# An antibody Fv against a Rathayibacter PLAT domain-containing protein

A lone histidine marks the binding site on this PLAT domain-containing protein from an unclassified Rathayibacter. It lies on a strand, two places from a glutamate, in a surface rich in threonines. Every effect on binding described here, like every structure, comes from computational prediction, not from a laboratory test.

Target sequence, possibly one domain of the protein: METDRDVVAILSLNANADDDGGHVEATLARPALPTAITFECLGDGVIDLEIGSLSTAGGPTTRTTTTLEAIDCADGPHEIDPASLGEKPISTVEATASNADGDTAWFLTIHGDINAS

Starting Fv: VH: DVQLQESGPSLVKPSQTLSLTCSVTGDSISRGLWSWIRKFPGNRLEYMGYVDSGGDTYYNPSLKSRISITRDTSKNQYYLDLNSVTTEDTATYYCANFFLEYWGQGTLVTVSA VL: DIVLTQSPATLSVTPGNSVSLSCRASQSIGNYLHWYQQKSHESPRLLIKYVKYRASGIPSRFSGSGSGTDFTLSINSVETEDFGMYFCQQSDRLPLTFGGGTKLEIK

Structure prediction before any mutation:
Amino acid sequence: METDRDVVAILSLNANADDDGGHVEATLARPALPTAITFECLGDGVIDLEIGSLSTAGGPTTRTTTTLEAIDCADGPHEIDPASLGEKPISTVEATASNADGDTAWFLTIHGDINAS
Amino acid sequence: DVQLQESGPSLVKPSQTLSLTCSVTGDSISRGLWSWIRKFPGNRLEYMGYVDSGGDTYYNPSLKSRISITRDTSKNQYYLDLNSVTTEDTATYYCANFFLEYWGQGTLVTVSA
Amino acid sequence: DIVLTQSPATLSVTPGNSVSLSCRASQSIGNYLHWYQQKSHESPRLLIKYVKYRASGIPSRFSGSGSGTDFTLSINSVETEDFGMYFCQQSDRLPLTFGGGTKLEIK
């Protein structure tokens, strides 16, 4: 069970059918190593999700991108492996939801360790 | 709404340091990443670098050790210093957020003797 | 650095007609490709982010497509306010880089 004190980003969107699920991006207040990721979408539909991050810590910057297909919104919160955003502290995160059937609302919550940098 | 505005001199002599200020309203620079970009005569755009919430920076290797980006969170401002300028540094300078969604109006800096 | 090559350099069009602008990346950038409009004496204006997602307030006559290395901005039924410069920009890796631009002008 995750707590709010380690949340480093929340990406959320109310998307209508014209948005095809939509796209949200954010900068983290401080670089953080992802420790937990959850995704939730409302309704009975299925949605595809692509998440990405940029790590700016230390040496060369690193882009990490992960695609999850056919997430069933009726299943409740979906837990995503934190390594899907990389194994180094990240500074930005983005999410693209696609193939949504009609209007949807979704939430991506990222927990992280700000002391890992 | 987030607004950015550049300020500083419009004329700088060769070998001097070009110094610009970006003033941000509608958001806090204490979080996120904040960028400088320039546009040369002839419409070529160049990403210069950013400063992050902890004061860490990224600089385009094309600028080598000539560039410095700093910030003052109490004033909600961040700064560009470009050392040892030449006429090739004549450009319109923009500040912007990292995603390049919000841009300042731009300020033309001419480097001339 | 990722080089973005835009073509054509200049595109002349009669208002009401449709156009497509091309951007090609020197190596794959996934879907980290964005489009900007810039009119004289103005800052760049974000049109399309991540290949196909219109920024807030952008008319539906603007659309984007492509993936990997080959990307297109389409403008259906060009209006007089659409004339100006168009740039693509990649965010897959640093430094962020821009294409050389396409000038859209009245025929």

Residues are numbered sequentially along each chain, not by an antibody scheme, and binder residues are labelled heavy or light. Each mutant is built from and compared with the reference, the best design up to that point.

## Aromatic rings over the target strands

Let's talk about heavy S30A with light Y53W. The pair leaves predicted binding about the same, and the reference stays. Heavy position 30 only grazes target A29 either way. The tryptophan covers target G22, H23 and T96 just as the tyrosine does, suggesting that either flat ring suits this patch. Light K49 gains a salt bridge to target E25, without evident benefit.

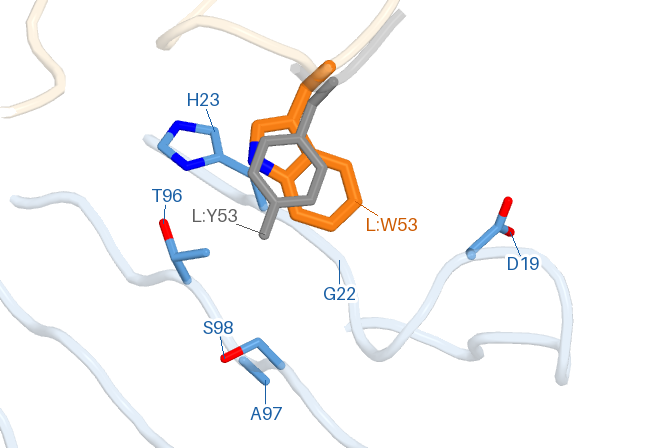
Light Y53W near target G22, H23 and T96, with the old side chain gray, the new one orange and target residues blue. Only one of the repeated predictions is pictured each time, with dashes for its possible hydrogen bonds; a bond that most other predictions lack is treated as absent in the text.

If light Y32G and light D92R were made, predicted binding would probably be badly compromised. In the reference, light Y32 lies against target R63 and E94 and hydrogen-bonds to T65 and E94, while the backbone of light D92 bonds to R63. Glycine removes the ring, and arginine brings positive charge near R63. Either could explain why the mutant has no reliable placement.

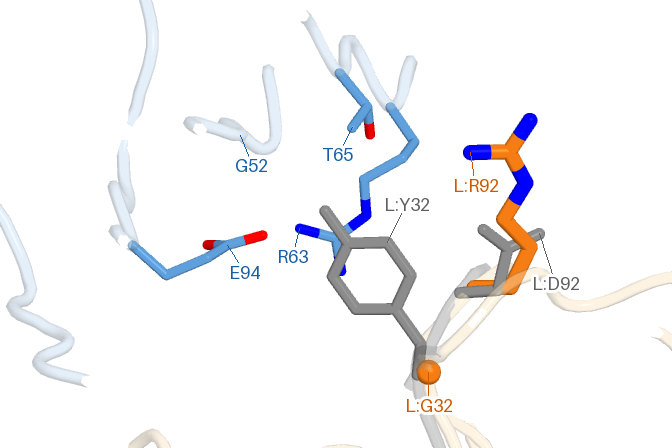
Light D92R and Y32G laid onto the reference pose, near target R63, T65 and E94.

It would seem that heavy F99P with light Y32G leaves predicted affinity far lower. Heavy F99, in CDR-H3, normally spans target E25, A26, T27 and T92. Proline offers less surface and constrains the loop, so with light Y32 also gone, the loss of two rings plausibly accounts for the uncertain docking.

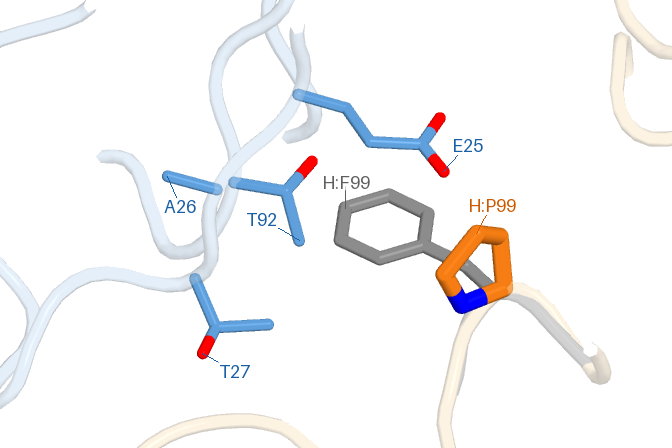
Heavy F99P laid onto the reference pose, near target E25, A26, T27 and T92.

## The surface around target T27 and E25

Let's talk about heavy L33N with light S91Y. Together they are predicted to hurt binding severely, and no dependable complex emerges. Heavy L33 rests on target T27, where asparagine would offer less nonpolar surface. Light S91 bonds to target R63 through its backbone, and a bulky tyrosine may crowd that close approach.

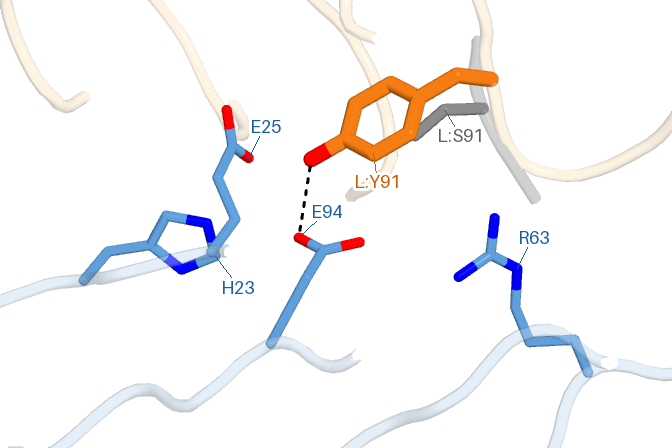
Light S91Y near target H23, E25, R63 and E94.

If heavy L33R and light Y50E were made, modelled binding would probably be much weaker. Light Y50 ordinarily leans on target H23 and hydrogen-bonds to E25, so glutamate trades a ring and a donor for likely repulsion. Arginine meanwhile puts a long, charged chain at the contact with target T27. The mutant finds no convincing pose.

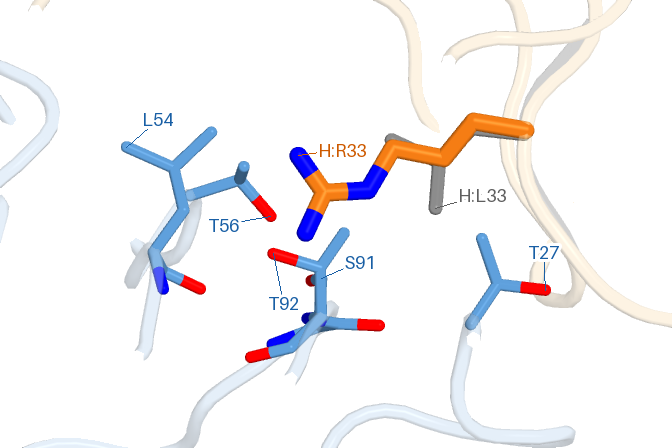
Heavy L33R laid onto the reference pose, near target T27, L54 and T92.

It would seem that light Y50I with light D92S leaves computed affinity much lower, again without a trustworthy pose. Isoleucine avoids a charge clash but cannot hydrogen-bond to target E25. Serine could in principle keep the backbone bond to target R63, though it gives up a complementary charge. Their separate effects are unknown.

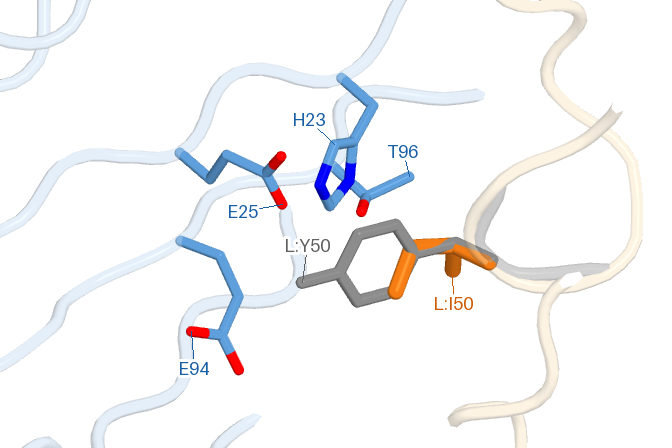
Light Y50I laid onto the reference pose, near target H23, E25 and E94.

Let's talk about heavy Y58F with heavy F99P. Predicted binding falls sharply, and the Fv's placement becomes uncertain. Heavy Y58 has no lasting target contact and loses only a hydroxyl. The likelier cause is removal of the heavy F99 ring from target E25 through T27.

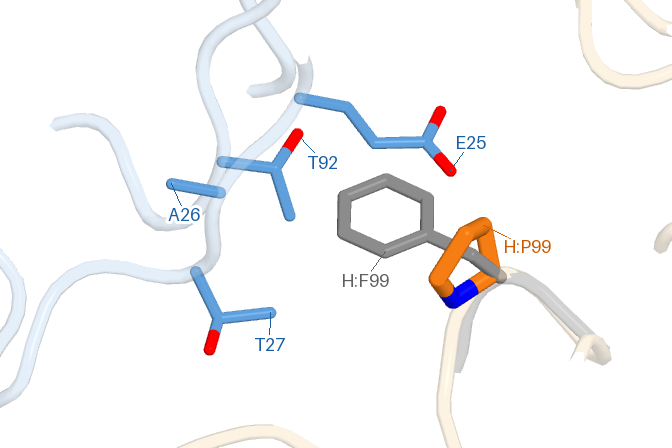
Heavy F99P on the reference pose, beside target E25, A26, T27 and T92.

## CDR-H1 and the light-chain loops

If heavy G32D and light Y50E were made, predicted binding would probably suffer greatly. Heavy G32 only brushes target T27, L28 and A29, so aspartate has little contact to disturb directly. Glutamate again replaces the hydrogen bond to target E25 with a like charge, which may be why no firm pose appears.

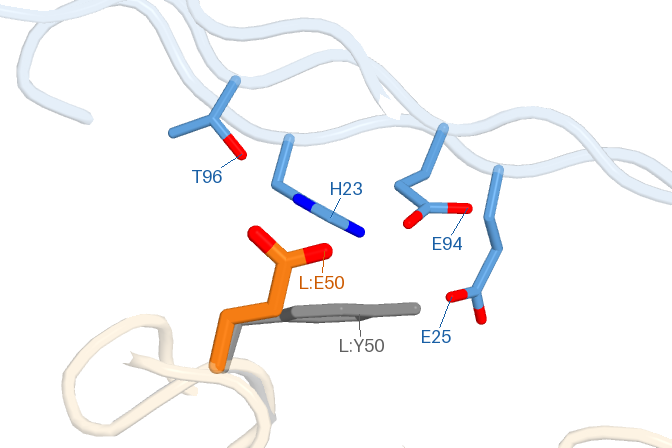
Light Y50E laid onto the reference pose, beside target H23, E25 and E94.

It would seem that heavy G32N with light Y50Q leaves predicted affinity lower. The Fv docks differently: heavy N32 makes a backbone hydrogen bond to target E40 and packs against L42 and F107, while light Q50 skims target L13 and N14. Although glutamine can donate hydrogen bonds, it may be a poor substitute for a ring at target H23.

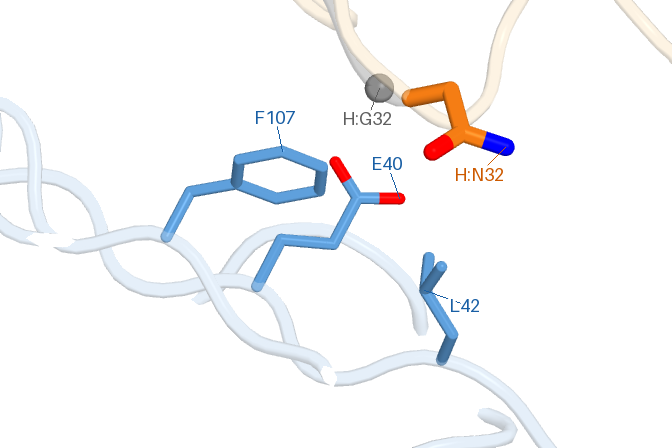
Heavy G32N near target E40, L42 and F107, with the old binder laid onto the new pose.

Let's talk about heavy G32N with light Y32M. This pair is expected to hurt binding greatly and yields no credible docking. The heavy replacement alters only a marginal contact. Methionine keeps some bulk at light position 32 but lacks the flat face for target R63 and the hydroxyl for T65 and E94, making it the stronger suspect.

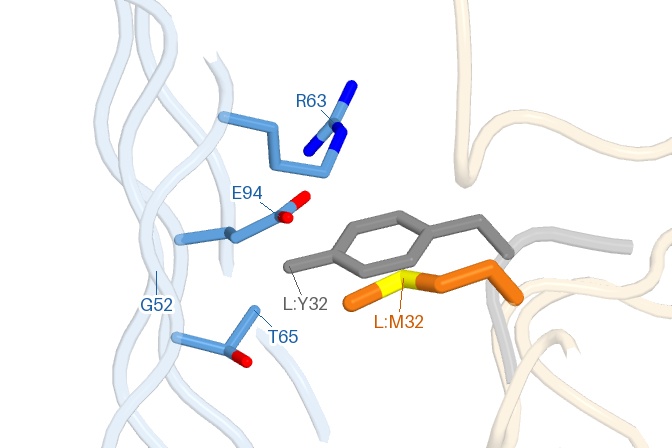
Light Y32M near target R63, T65 and E94.

If heavy L33I and light D92R were made, computed binding would probably be severely compromised. Isoleucine preserves nonpolar character beside target T27, whereas arginine reverses the charge next to target R63. Repulsion there could explain the unsettled pose, although this mutant cannot separate the two.

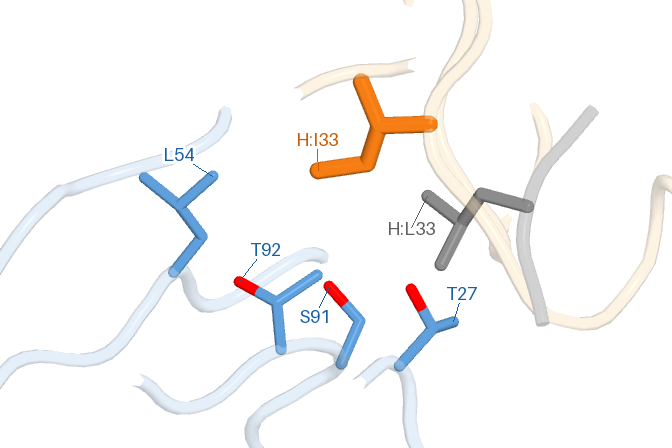
Heavy L33I near target T27, L54, S91 and T92.

It would seem that light Y53R with light L94T leaves modelled affinity far lower, with no reliable complex. Arginine removes the aromatic cover from target G22, H23 and T96, which tryptophan preserves. Threonine shortens the side chain resting on target T61. Either or both may be responsible.

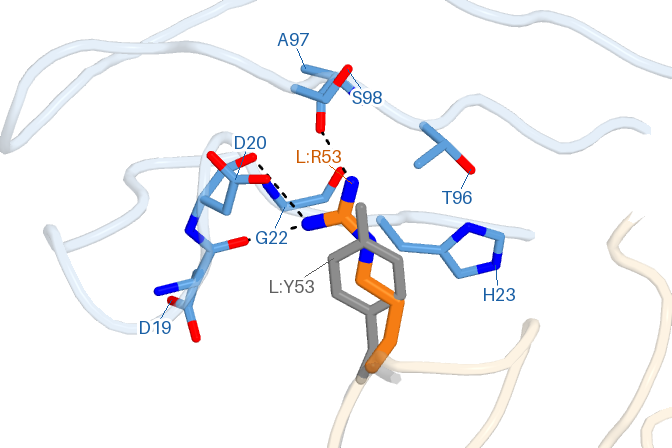
Light Y53R near target D20, G22, H23 and T96.

## CDR-H3 and the edges of the interface

Let's talk about heavy F99S with heavy E101L. They are predicted to hurt binding, and the pose is uncertain. Leucine removes a negative charge close to target E25, which ought to help. Serine, however, is too small to cover that strand as phenylalanine does, and this loss may outweigh any relief.

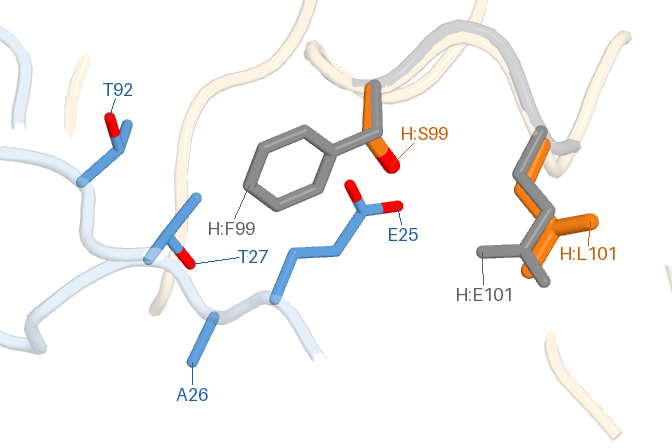
Heavy F99S and E101L laid onto the reference pose, near target E25, A26, T27 and T92.

If heavy R31G and heavy L33I were made, predicted binding would probably be improved, so this mutant becomes the reference. The replaced residues both loosen their contacts: heavy G31 just reaches target A29, and heavy I33 lightly touches target T27, T56, S91 and T92.

Elsewhere, hydrogen bonds form from heavy Y50 to target T61, heavy D56 to the backbone of target G58, and light Y50 to target E94. Light Y32 loses its bond to target T65. The Fv may be settling into a better fit, though neither replacement can be credited alone. With isoleucine tolerated here, light D92R looks the likelier problem in their earlier pairing.

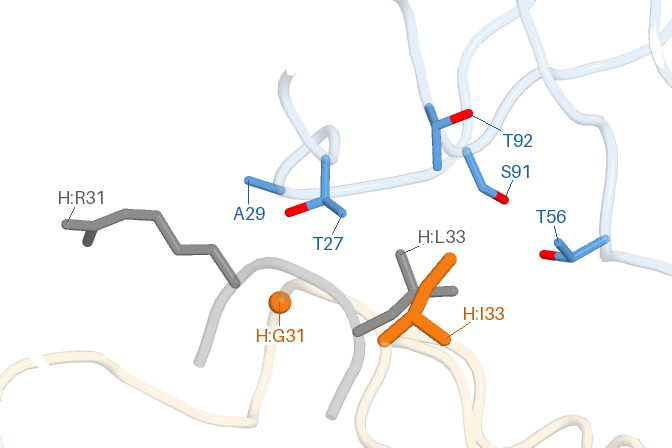
Heavy L33I and R31G near target T27, A29, T56, S91 and T92.

It would seem that heavy G32N with light L94E leaves predicted affinity higher, and both are carried into the new reference. Light E94 keeps leucine's packing on target T61 and adds a hydrogen bond, a plausible gain because threonine offers both a methyl and a hydroxyl. Heavy N32 only grazes target T27. Its earlier setbacks may therefore reflect the accompanying loss of a light-chain tyrosine.

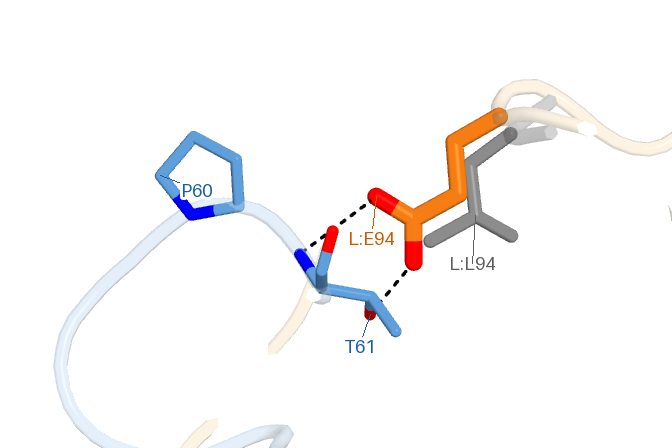
Light L94E near target P60 and T61.

Let's talk about light K52N with light E94N. They are predicted to weaken binding greatly. Light K52 forms a salt bridge with target D20, whereas the shorter, neutral asparagine makes no stable contact. Light N94 still hydrogen-bonds to target T61 but no longer packs against it. The bonds from heavy Y50 to target T61 and light Y50 to target E94 also vanish, suggesting that the damage spreads across the interface.

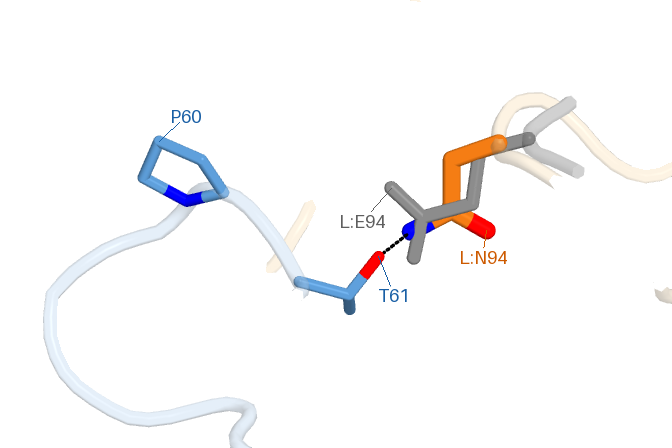
Light E94N near target P60 and T61.

If heavy N32G and heavy F99H were made, predicted binding would probably be compromised, so the reference stays. Glycine restores faint contacts with target L28 and A29. Histidine still packs on target E25 and T92 and adds a hydrogen bond to E25, but loses A26. A larger, less polar ring may fit better, though the reversal at heavy position 32 could contribute.

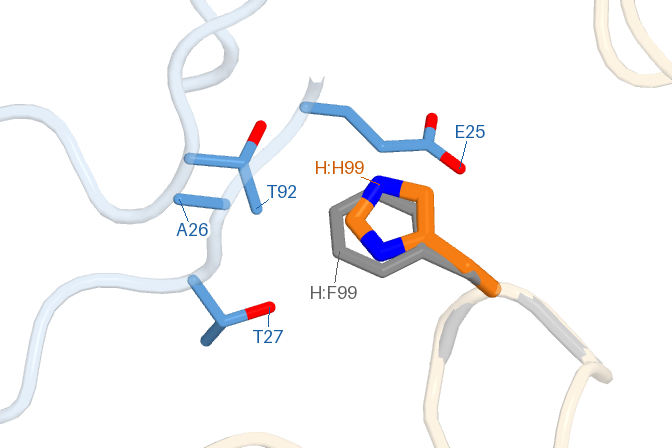
Heavy F99H near target E25, A26, T27 and T92.

## What the target favors

The best design carries heavy R31G, G32N and L33I with light L94E. Its predicted binding is far better than that of the starting Fv, and its modelled interface is moderately confident.

Final Fv: VH: DVQLQESGPSLVKPSQTLSLTCSVTGDSISGNIWSWIRKFPGNRLEYMGYVDSGGDTYYNPSLKSRISITRDTSKNQYYLDLNSVTTEDTATYYCANFFLEYWGQGTLVTVSA VL: DIVLTQSPATLSVTPGNSVSLSCRASQSIGNYLHWYQQKSHESPRLLIKYVKYRASGIPSRFSGSGSGTDFTLSINSVETEDFGMYFCQQSDREPLTFGGGTKLEIK

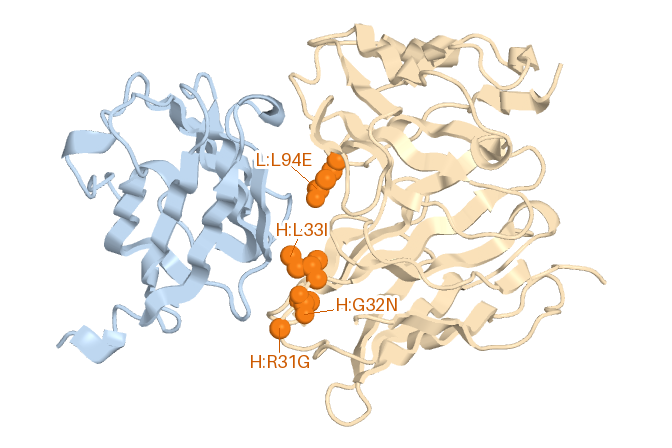
The whole final complex, with the target pale blue, the binder pale orange and side chains that differ from the start as orange spheres.

Because every mutant changes two residues, preferences at single positions are inferences. The predictions favor an aromatic core: phenylalanine at heavy 99 over target E25, A26 and T92, beside the untested heavy F98 on target L54 and T92. They also favor tyrosines at light 32 and 50, which pack on target R63 and H23 respectively and between them hydrogen-bond to target E94 and E25. Light 53 accepts tyrosine or tryptophan over target G22 and H23.

Around this core, the predictions favor lysine at light 52 for target D20, glutamate at light 94 for target T61, and an aliphatic side chain at heavy 33 for target T27, with glycine and asparagine just before it. Heavy Y50, D52 and D56, never replaced, add hydrogen bonds along the target loop from T56 to T61.

The predictions argue against stripping the core rings or giving up the salt bridge to target D20. They also disfavor an acid at light 50 facing target E25, and bulk at light 91 or positive charge at light 92 beside target R63.